Side-chain substitutions in a nanobody directed at a DUF6566 domain-containing protein

An aspartate on a helix of the target, a DUF6566 domain-containing protein from Pseudomonadota, places a negative charge beside a patch of alanine, leucine and tryptophan. The binder modelled against this surface is a 120-residue nanobody. All structures are computed, and every effect on binding is a judgement drawn from a predicted interface, with nothing measured.

Target sequence: MASSLQVGKYLISPIIRTLGPDRWSAAVSIRSGRGSMTHDRVMRLQPVFGNRDDAARHATEHGLAWIDAAGAAPMPSLATP

Starting binder sequence: QVQLQESGGGLVQPGGSLRLSCTASESISNFHIMGWYRQISGKERELVARILILLGITDYSDSVKGRFTITRDNTKNTVYLQMNSLKRGDTAVYYCNAVVYPNLVRNSIWGQGTQVTVSS

A model of the two together, with the target as the first chain:
Amino acid sequence: MASSLQVGKYLISPIIRTLGPDRWSAAVSIRSGRGSMTHDRVMRLQPVFGNRDDAARHATEHGLAWIDAAGAAPMPSLATP
Amino acid sequence: QVQLQESGGGLVQPGGSLRLSCTASESISNFHIMGWYRQISGKERELVARILILLGITDYSDSVKGRFTITRDNTKNTVYLQMNSLKRGDTAVYYCNAVVYPNLVRNSIWGQGTQVTVSS
């Protein structure tokens, strides 16, 4: 079971499924809010991955990229755009 | 060390078109975001267009929506910016940018820029 990552008010959760031998799909869930006021956004990554750990890592990283691109939360940064 | 090389800039008349290319020294599937920024003389660098590489989600500044299109070709490690219906206000240095998150920390990589001049 892939680990979730908390980034500010957002919870990033990989959703990883097998498609057969050495074939894995990835999606990422980004949840915000509390209780009955939660929002959940699920986005599928386009590639099929060769192993589960890569699928989970890319899902987490792209969830982080989505939050950064949306400008929805402060992010640690080493460089300016 | 990853490098980004822009090309395709130049002089064009208002209403004209240009296509910018940004070629990476490694697979663009290794990046999380790629995009184009521009710096209009006397102003700060601003976002033009970006793509979240494995999600396929694109984002455009309001000033270019409907006129500019970002695309990619993974076999060439290249991201393109198709610029149609160019206006004098689009004159700027255009920079390619890539973002990665090593150890979940944001890191940006920039090209050297290519000049686009819209003038009659």

Numbering runs sequentially along each chain and follows no antibody scheme. Initially, the binder's CDR3 loop meets that aspartate, Asp68, while CDR2 spans the helix and a neighbouring strand carrying the target's Met43 and Leu45. Each candidate is compared with the incumbent, the best design up to that point.

The first candidate changes Ile53 to His in the binder's CDR2, where the isoleucine only grazes the target's Gln46 and His62. Predicted binding moves downward, and the starting design stays. The candidate cannot be placed reliably on the target. Such light contacts do not explain this, although the isoleucine may help shape the loop.

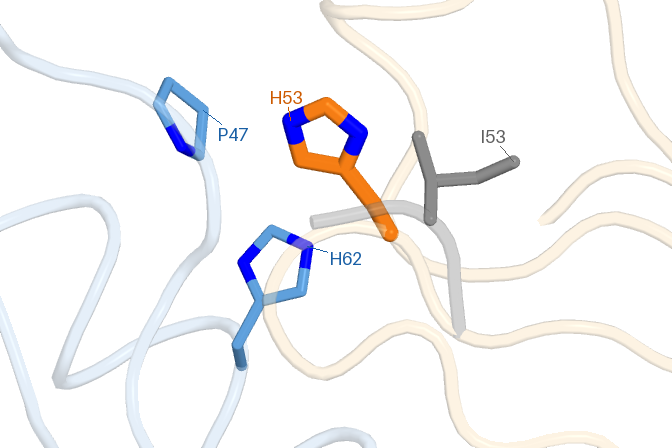
Ile53 to His, overlaid on the earlier pose near the target's Pro47 and His62, with the old side chain gray, the new one orange and target residues blue. In every panel, a dashed line is a polar contact in that particular model; the discussion ignores those that don't recur across predictions.

Arg106 to Lys alters a binder residue in CDR3 that forms a salt bridge with the target's Asp68. With this substitution the complex is expected to be less stable, and it is set aside. No dependable binding mode emerges. Lysine keeps the positive charge, so arginine's reach and its flat, hydrogen-bonding guanidinium group probably matter too.

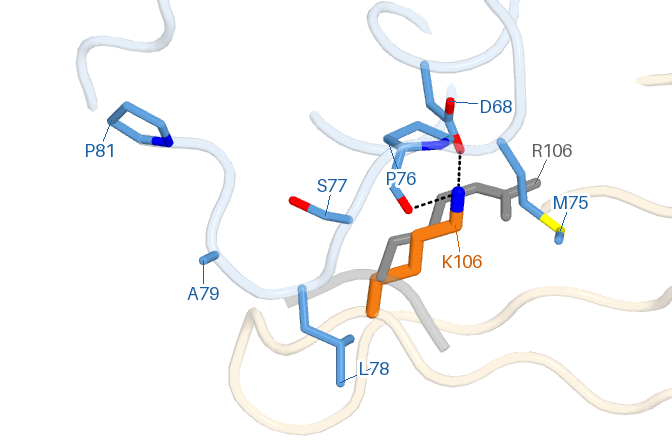
Arg106 to Lys, with the target's Asp68 and residues including Leu78, Ala79 and Pro81.

Leu54 to Phe replaces a CDR2 side chain lying against the target's Leu45, Pro47, Phe49, His58 and His62, at a position whose backbone hydrogen-bonds to that of Gln46. The substitution makes the nanobody a poorer predicted binder and is dropped. Its placement becomes uncertain, perhaps because a rigid ring is too large for the space between strand and helix.

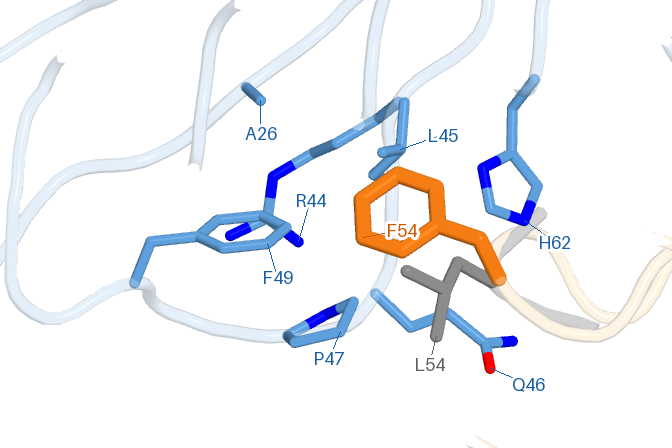
Leu54 to Phe, overlaid on the earlier pose among the target's Leu45, Pro47, Phe49 and His62.

Arg106 to Glu reverses the charge of the binder residue paired with the target's Asp68. Predicted affinity declines from that of the incumbent, which keeps its arginine. The model settles on no clear arrangement, consistent with repulsion between two carboxylates where a salt bridge had been.

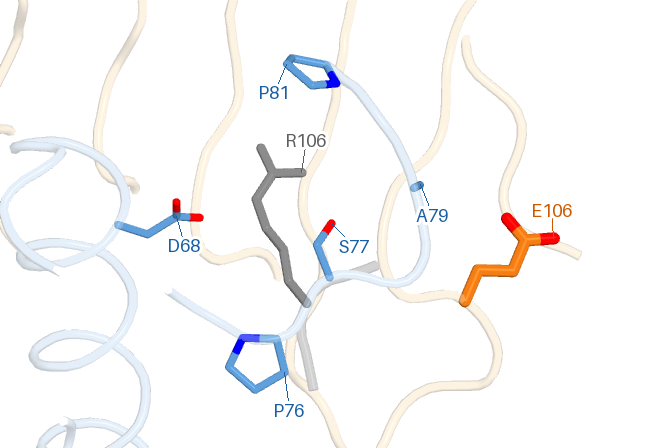
Arg106 to Glu, overlaid on the earlier pose near the target's Asp68, Ala79 and Pro81.

Leu55 to Phe enlarges a CDR2 residue that rests on the target's Met43, Leu45 and His62. Computed binding moves upward, and this candidate becomes the incumbent. Phenylalanine touches the same residues, while the binder's framework Trp110 stops lying against the target's Thr80. A broad nonpolar ring plausibly covers the methionine and histidine more fully than leucine does.

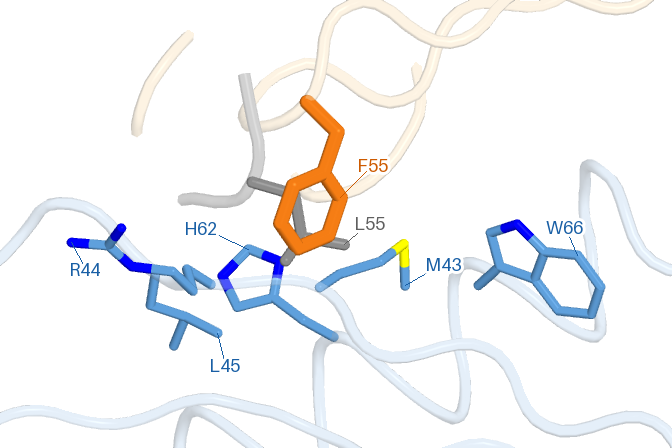
Leu55 to Phe, with the target's Met43, Leu45, His62 and Trp66.

Arg106 to His, made on the Phe55 design, again replaces the binder's salt-bridge partner for the target's Asp68. The complex is predicted to be far less stable, so the incumbent stands. The nanobody has no well-defined position on the target. Histidine is shorter than arginine and mostly uncharged at neutral pH, so it probably cannot maintain the ion pair.

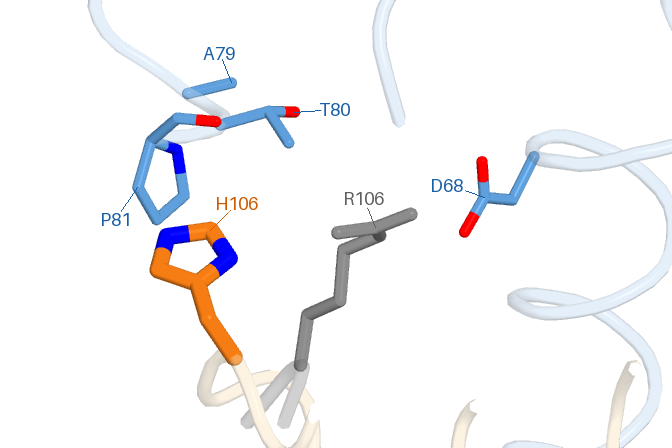
Arg106 to His, overlaid on the earlier pose near the target's Asp68, Ala79, Thr80 and Pro81.

Phe55 to Tyr adds a hydroxyl to the binder ring that contacts the target's Met43, Leu45 and His62. This makes the nanobody bind much worse in the prediction, and Phe55 is retained. Tyrosine keeps Met43 and hydrogen-bonds to the backbone of Arg44, but leaves Leu45 and His62. The binder's Leu52 also loses the target's Ala69, and its Leu54 loses Leu45. Satisfying the hydroxyl appears to cost nonpolar contact along the loop.

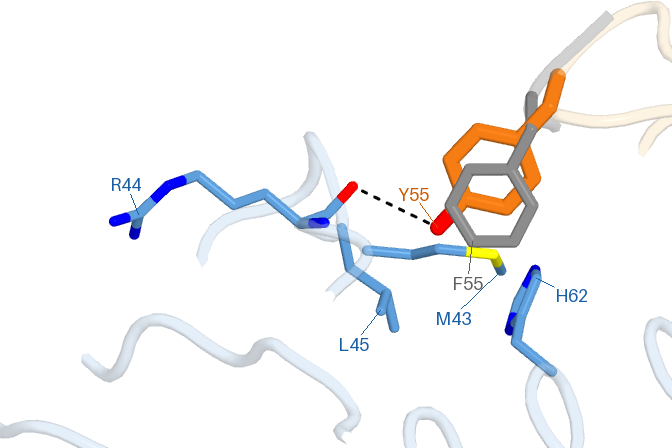
Phe55 to Tyr, with the target's Met43, Arg44, Leu45 and His62.

Arg50 to Phe removes a charge from CDR2. In the incumbent, this arginine forms a salt bridge with the target's Asp68, hydrogen-bonds to the backbone of Asp68 and Ala69, and lies against Ala69. Modelled affinity falls, and the substitution is not kept. Phenylalanine touches Ala69 and Ala73, and the binder's Leu47 gains the target's Ala72. However, the binder's Ile33 loses Ala69 and its Asn103 loses a backbone hydrogen bond to Glu61. The new alanine contacts seem a poor exchange for arginine's polar bonds.

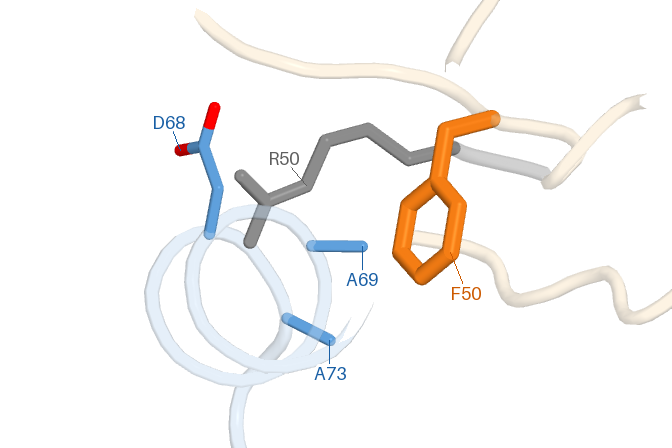
Arg50 to Phe, with the target's Asp68, Ala69 and Ala73.

Leu54 to Ile rearranges a binder side chain that now contacts the target's Leu45 and His62. The predicted direction of binding is downward, leaving the incumbent in place. Isoleucine retains only His62. Its altered shape apparently gives up Leu45 without offering any polar interaction in return.

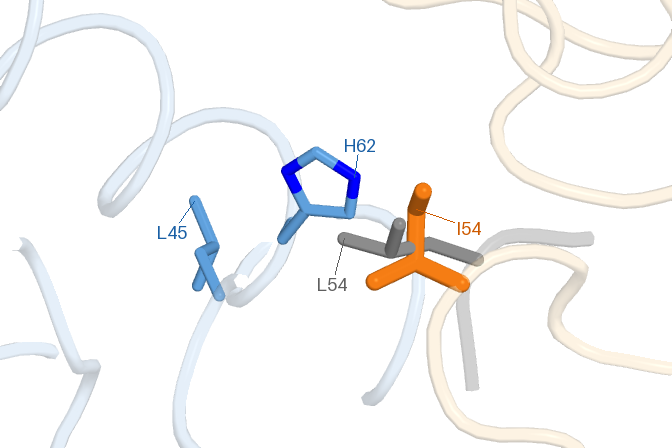
Leu54 to Ile, with the target's Leu45 and His62.

Leu104 to Ile makes the same exchange in CDR3, where the binder's leucine sits against Thr60, Glu61 and Leu64 of the target helix. The resulting complex is expected to be much less stable, and the candidate is discarded. No trustworthy pose is found. The two residues are equal in size and similarly hydrophobic, which suggests that branching next to the backbone disturbs the fit or the loop's conformation.

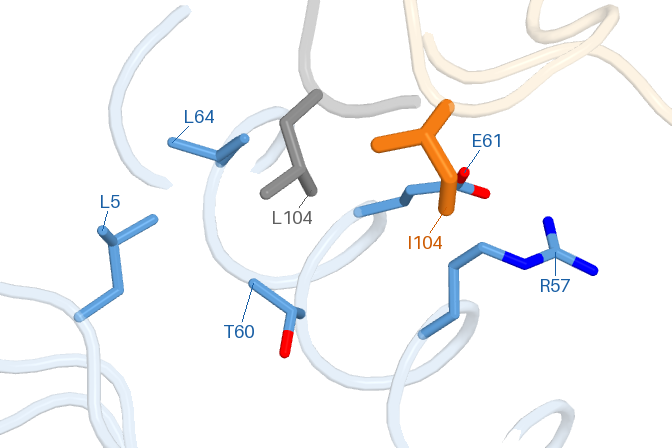
Leu104 to Ile, overlaid on the earlier pose near the target's Thr60, Glu61 and Leu64.

Leu52 to Phe changes the CDR2 residue that covers the target's Ala65, Trp66 and Ala69. The nanobody is predicted to bind far worse, and Leu52 stays. Its docking becomes uncertain. The small alanines probably let the loop approach the helix closely, leaving little room for a ring.

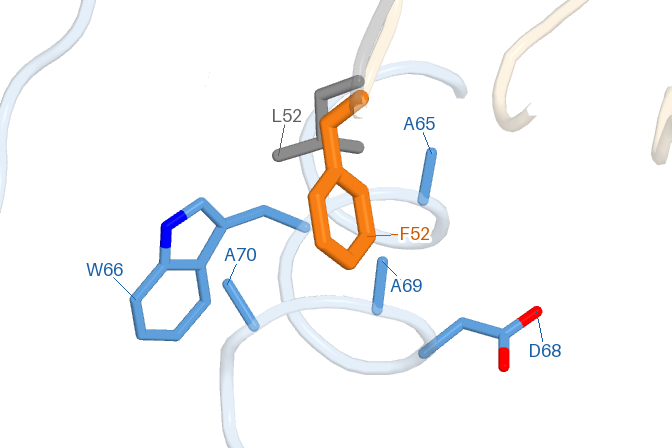
Leu52 to Phe, overlaid on the earlier pose near the target's Ala65, Trp66 and Ala69.

Leu54 to Thr puts a small polar side chain where the binder's leucine touches the target's Leu45 and His62. Predicted affinity improves, and the new incumbent carries Thr54 together with Phe55. The pose shifts, and threonine both touches His62 and hydrogen-bonds to it, while the Leu45 contact disappears. Isoleucine is similarly branched and phenylalanine is larger, so the gain more likely comes from small size or the hydroxyl, though the shift complicates that reading.

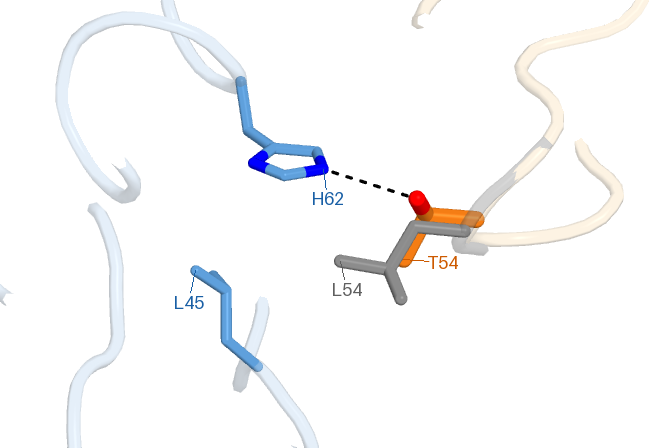
Leu54 to Thr, with the target's Leu45 and His62.

Leu52 to Met offers an unbranched side chain at the binder position facing the target's Ala65, Trp66 and Ala69. Computed binding goes down, and the substitution is not carried forward. Methionine reaches the same residues, so the contacts give no explanation. Compact leucine may simply fit this surface better than either a flexible chain or a ring.

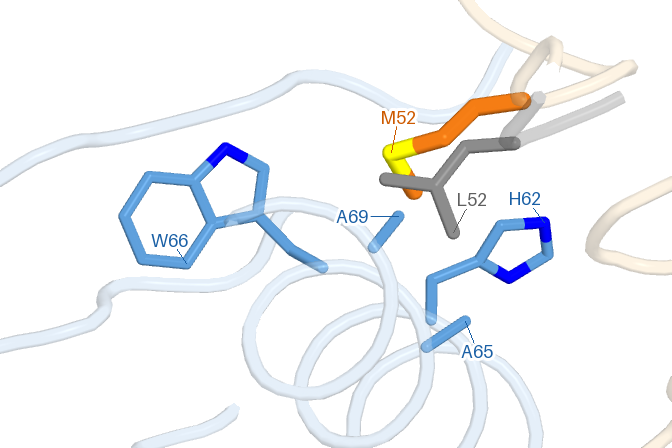
Leu52 to Met, with the target's His62, Ala65, Trp66 and Ala69.

Phe55 to Leu restores the binder's original residue at a position that, beside Thr54, contacts the target's Met43 and His62. With this reversion the complex is predicted to be far less stable, so the incumbent remains. The model no longer positions the nanobody with confidence. Leu55 supported a pose in the starting design, which suggests that the ring matters more once its neighbour is small.

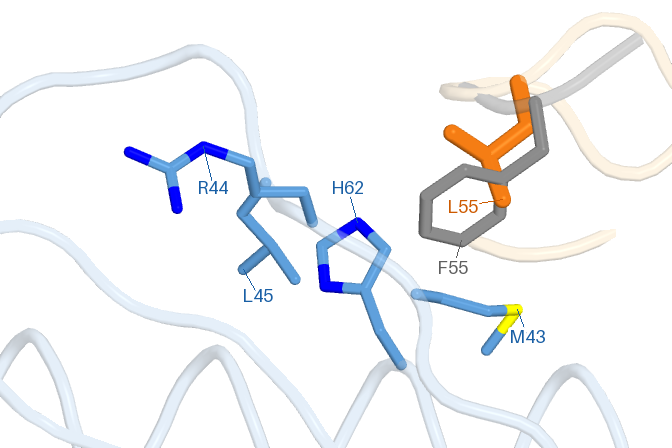
Phe55 to Leu, with the target's Met43, Arg44, Leu45 and His62.

Leu104 to Ser shortens the CDR3 side chain that lies along the target's Thr60, Glu61 and Leu64. It makes the nanobody a much weaker predicted binder and is rejected. No reliable complex is obtained. Serine offers little nonpolar surface, and together with the isoleucine result this suggests that the position needs both leucine's bulk and its shape.

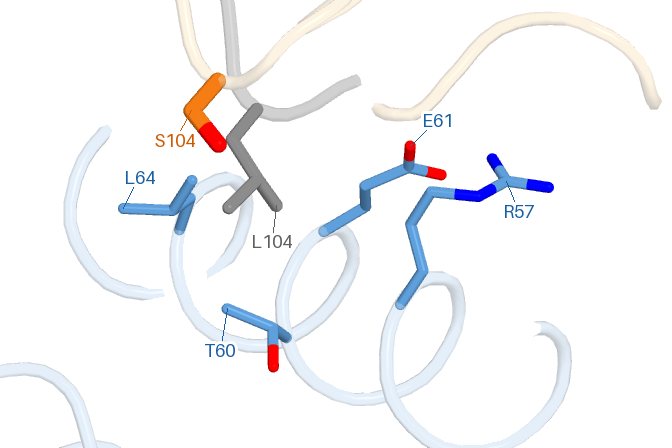
Leu104 to Ser, overlaid on the earlier pose near the target's Thr60, Glu61 and Leu64.

Pro102 to Val replaces a CDR3 residue in only marginal contact with the target's Glu61. Modelled affinity rises, and Val102 joins Thr54 and Phe55 in the incumbent. Valine's own contact is just as marginal, but the backbone of the binder's Leu104 gains a hydrogen bond to Glu61. Removing the proline ring probably frees the loop to turn a backbone amide toward the glutamate.

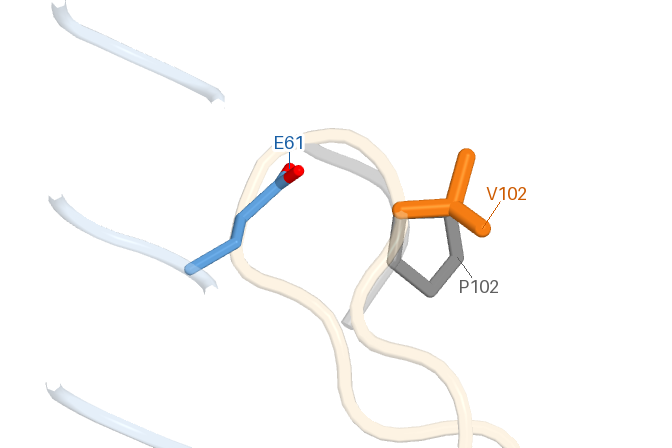
Pro102 to Val, with the target's Glu61.

Tyr101 to Trp enlarges a CDR3 ring that lies across the target's Glu61, Leu64, Ala65 and Asp68 and hydrogen-bonds to Asp68. Predicted binding moves downward, and the incumbent holds. Tryptophan preserves these interactions and adds Leu78. However, the binder's Arg50 loses its salt bridge with Asp68, and its Leu104 loses both the Thr60 contact and the backbone hydrogen bond to Glu61. The larger ring appears to gain surface by unseating other binder residues.

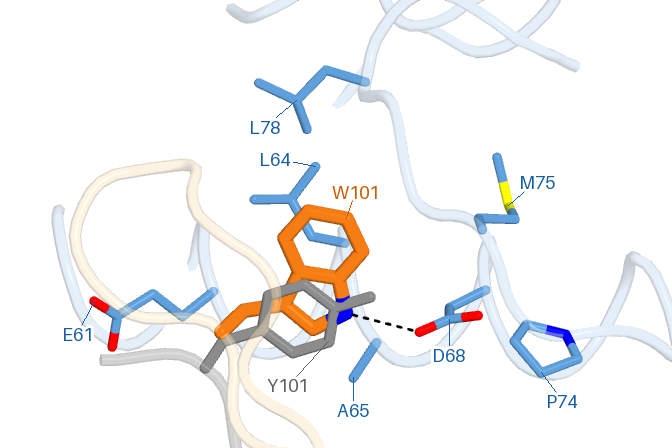
Tyr101 to Trp, with the target's Glu61, Leu64, Ala65, Asp68 and Leu78.

The best design overall combines Leu54 to Thr, Leu55 to Phe and Pro102 to Val. It is predicted to bind far better than the starting nanobody, and its interface is modelled with confidence.

Final binder sequence: QVQLQESGGGLVQPGGSLRLSCTASESISNFHIMGWYRQISGKERELVARILITFGITDYSDSVKGRFTITRDNTKNTVYLQMNSLKRGDTAVYYCNAVVYVNLVRNSIWGQGTQVTVSS

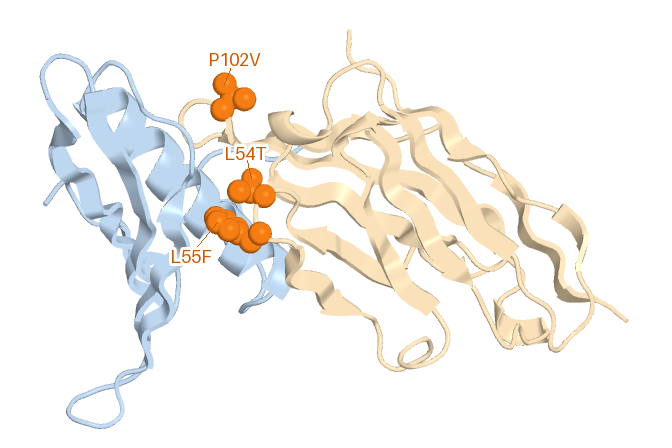
The whole final complex, with the target pale blue, the binder pale orange and the side chains that differ from the start as orange spheres.

The predictions favor a binder that follows the target's helix from Thr60 to Ala69 and surrounds Asp68 with polar partners. The binder's Arg50 and Arg106 form salt bridges to that aspartate, and Tyr101 hydrogen-bonds to it while covering the helix. Lysine, histidine and glutamate at 106, phenylalanine at 50 and tryptophan at 101 are all disfavored. At the target's Glu61, the predictions favor hydrogen bonds from the binder's backbone at Asn103 and Leu104, with valine preferred to proline at 102.

The nonpolar contacts appear to depend on shape. Leucine is favored over phenylalanine or methionine at binder position 52, against the target's Ala65, Trp66 and Ala69, and over isoleucine or serine at 104, against Thr60 and Leu64. Ile53 is better left in place than changed to histidine. Beside the target's His62, position 54 favors a small threonine over larger hydrophobic residues, although its hydrogen bond does not persist in the final model. Position 55 favors a phenylalanine ring across Met43 and His62, without tyrosine's hydroxyl. Added bulk or a new hydrogen bond is best avoided wherever it displaces the contacts around it.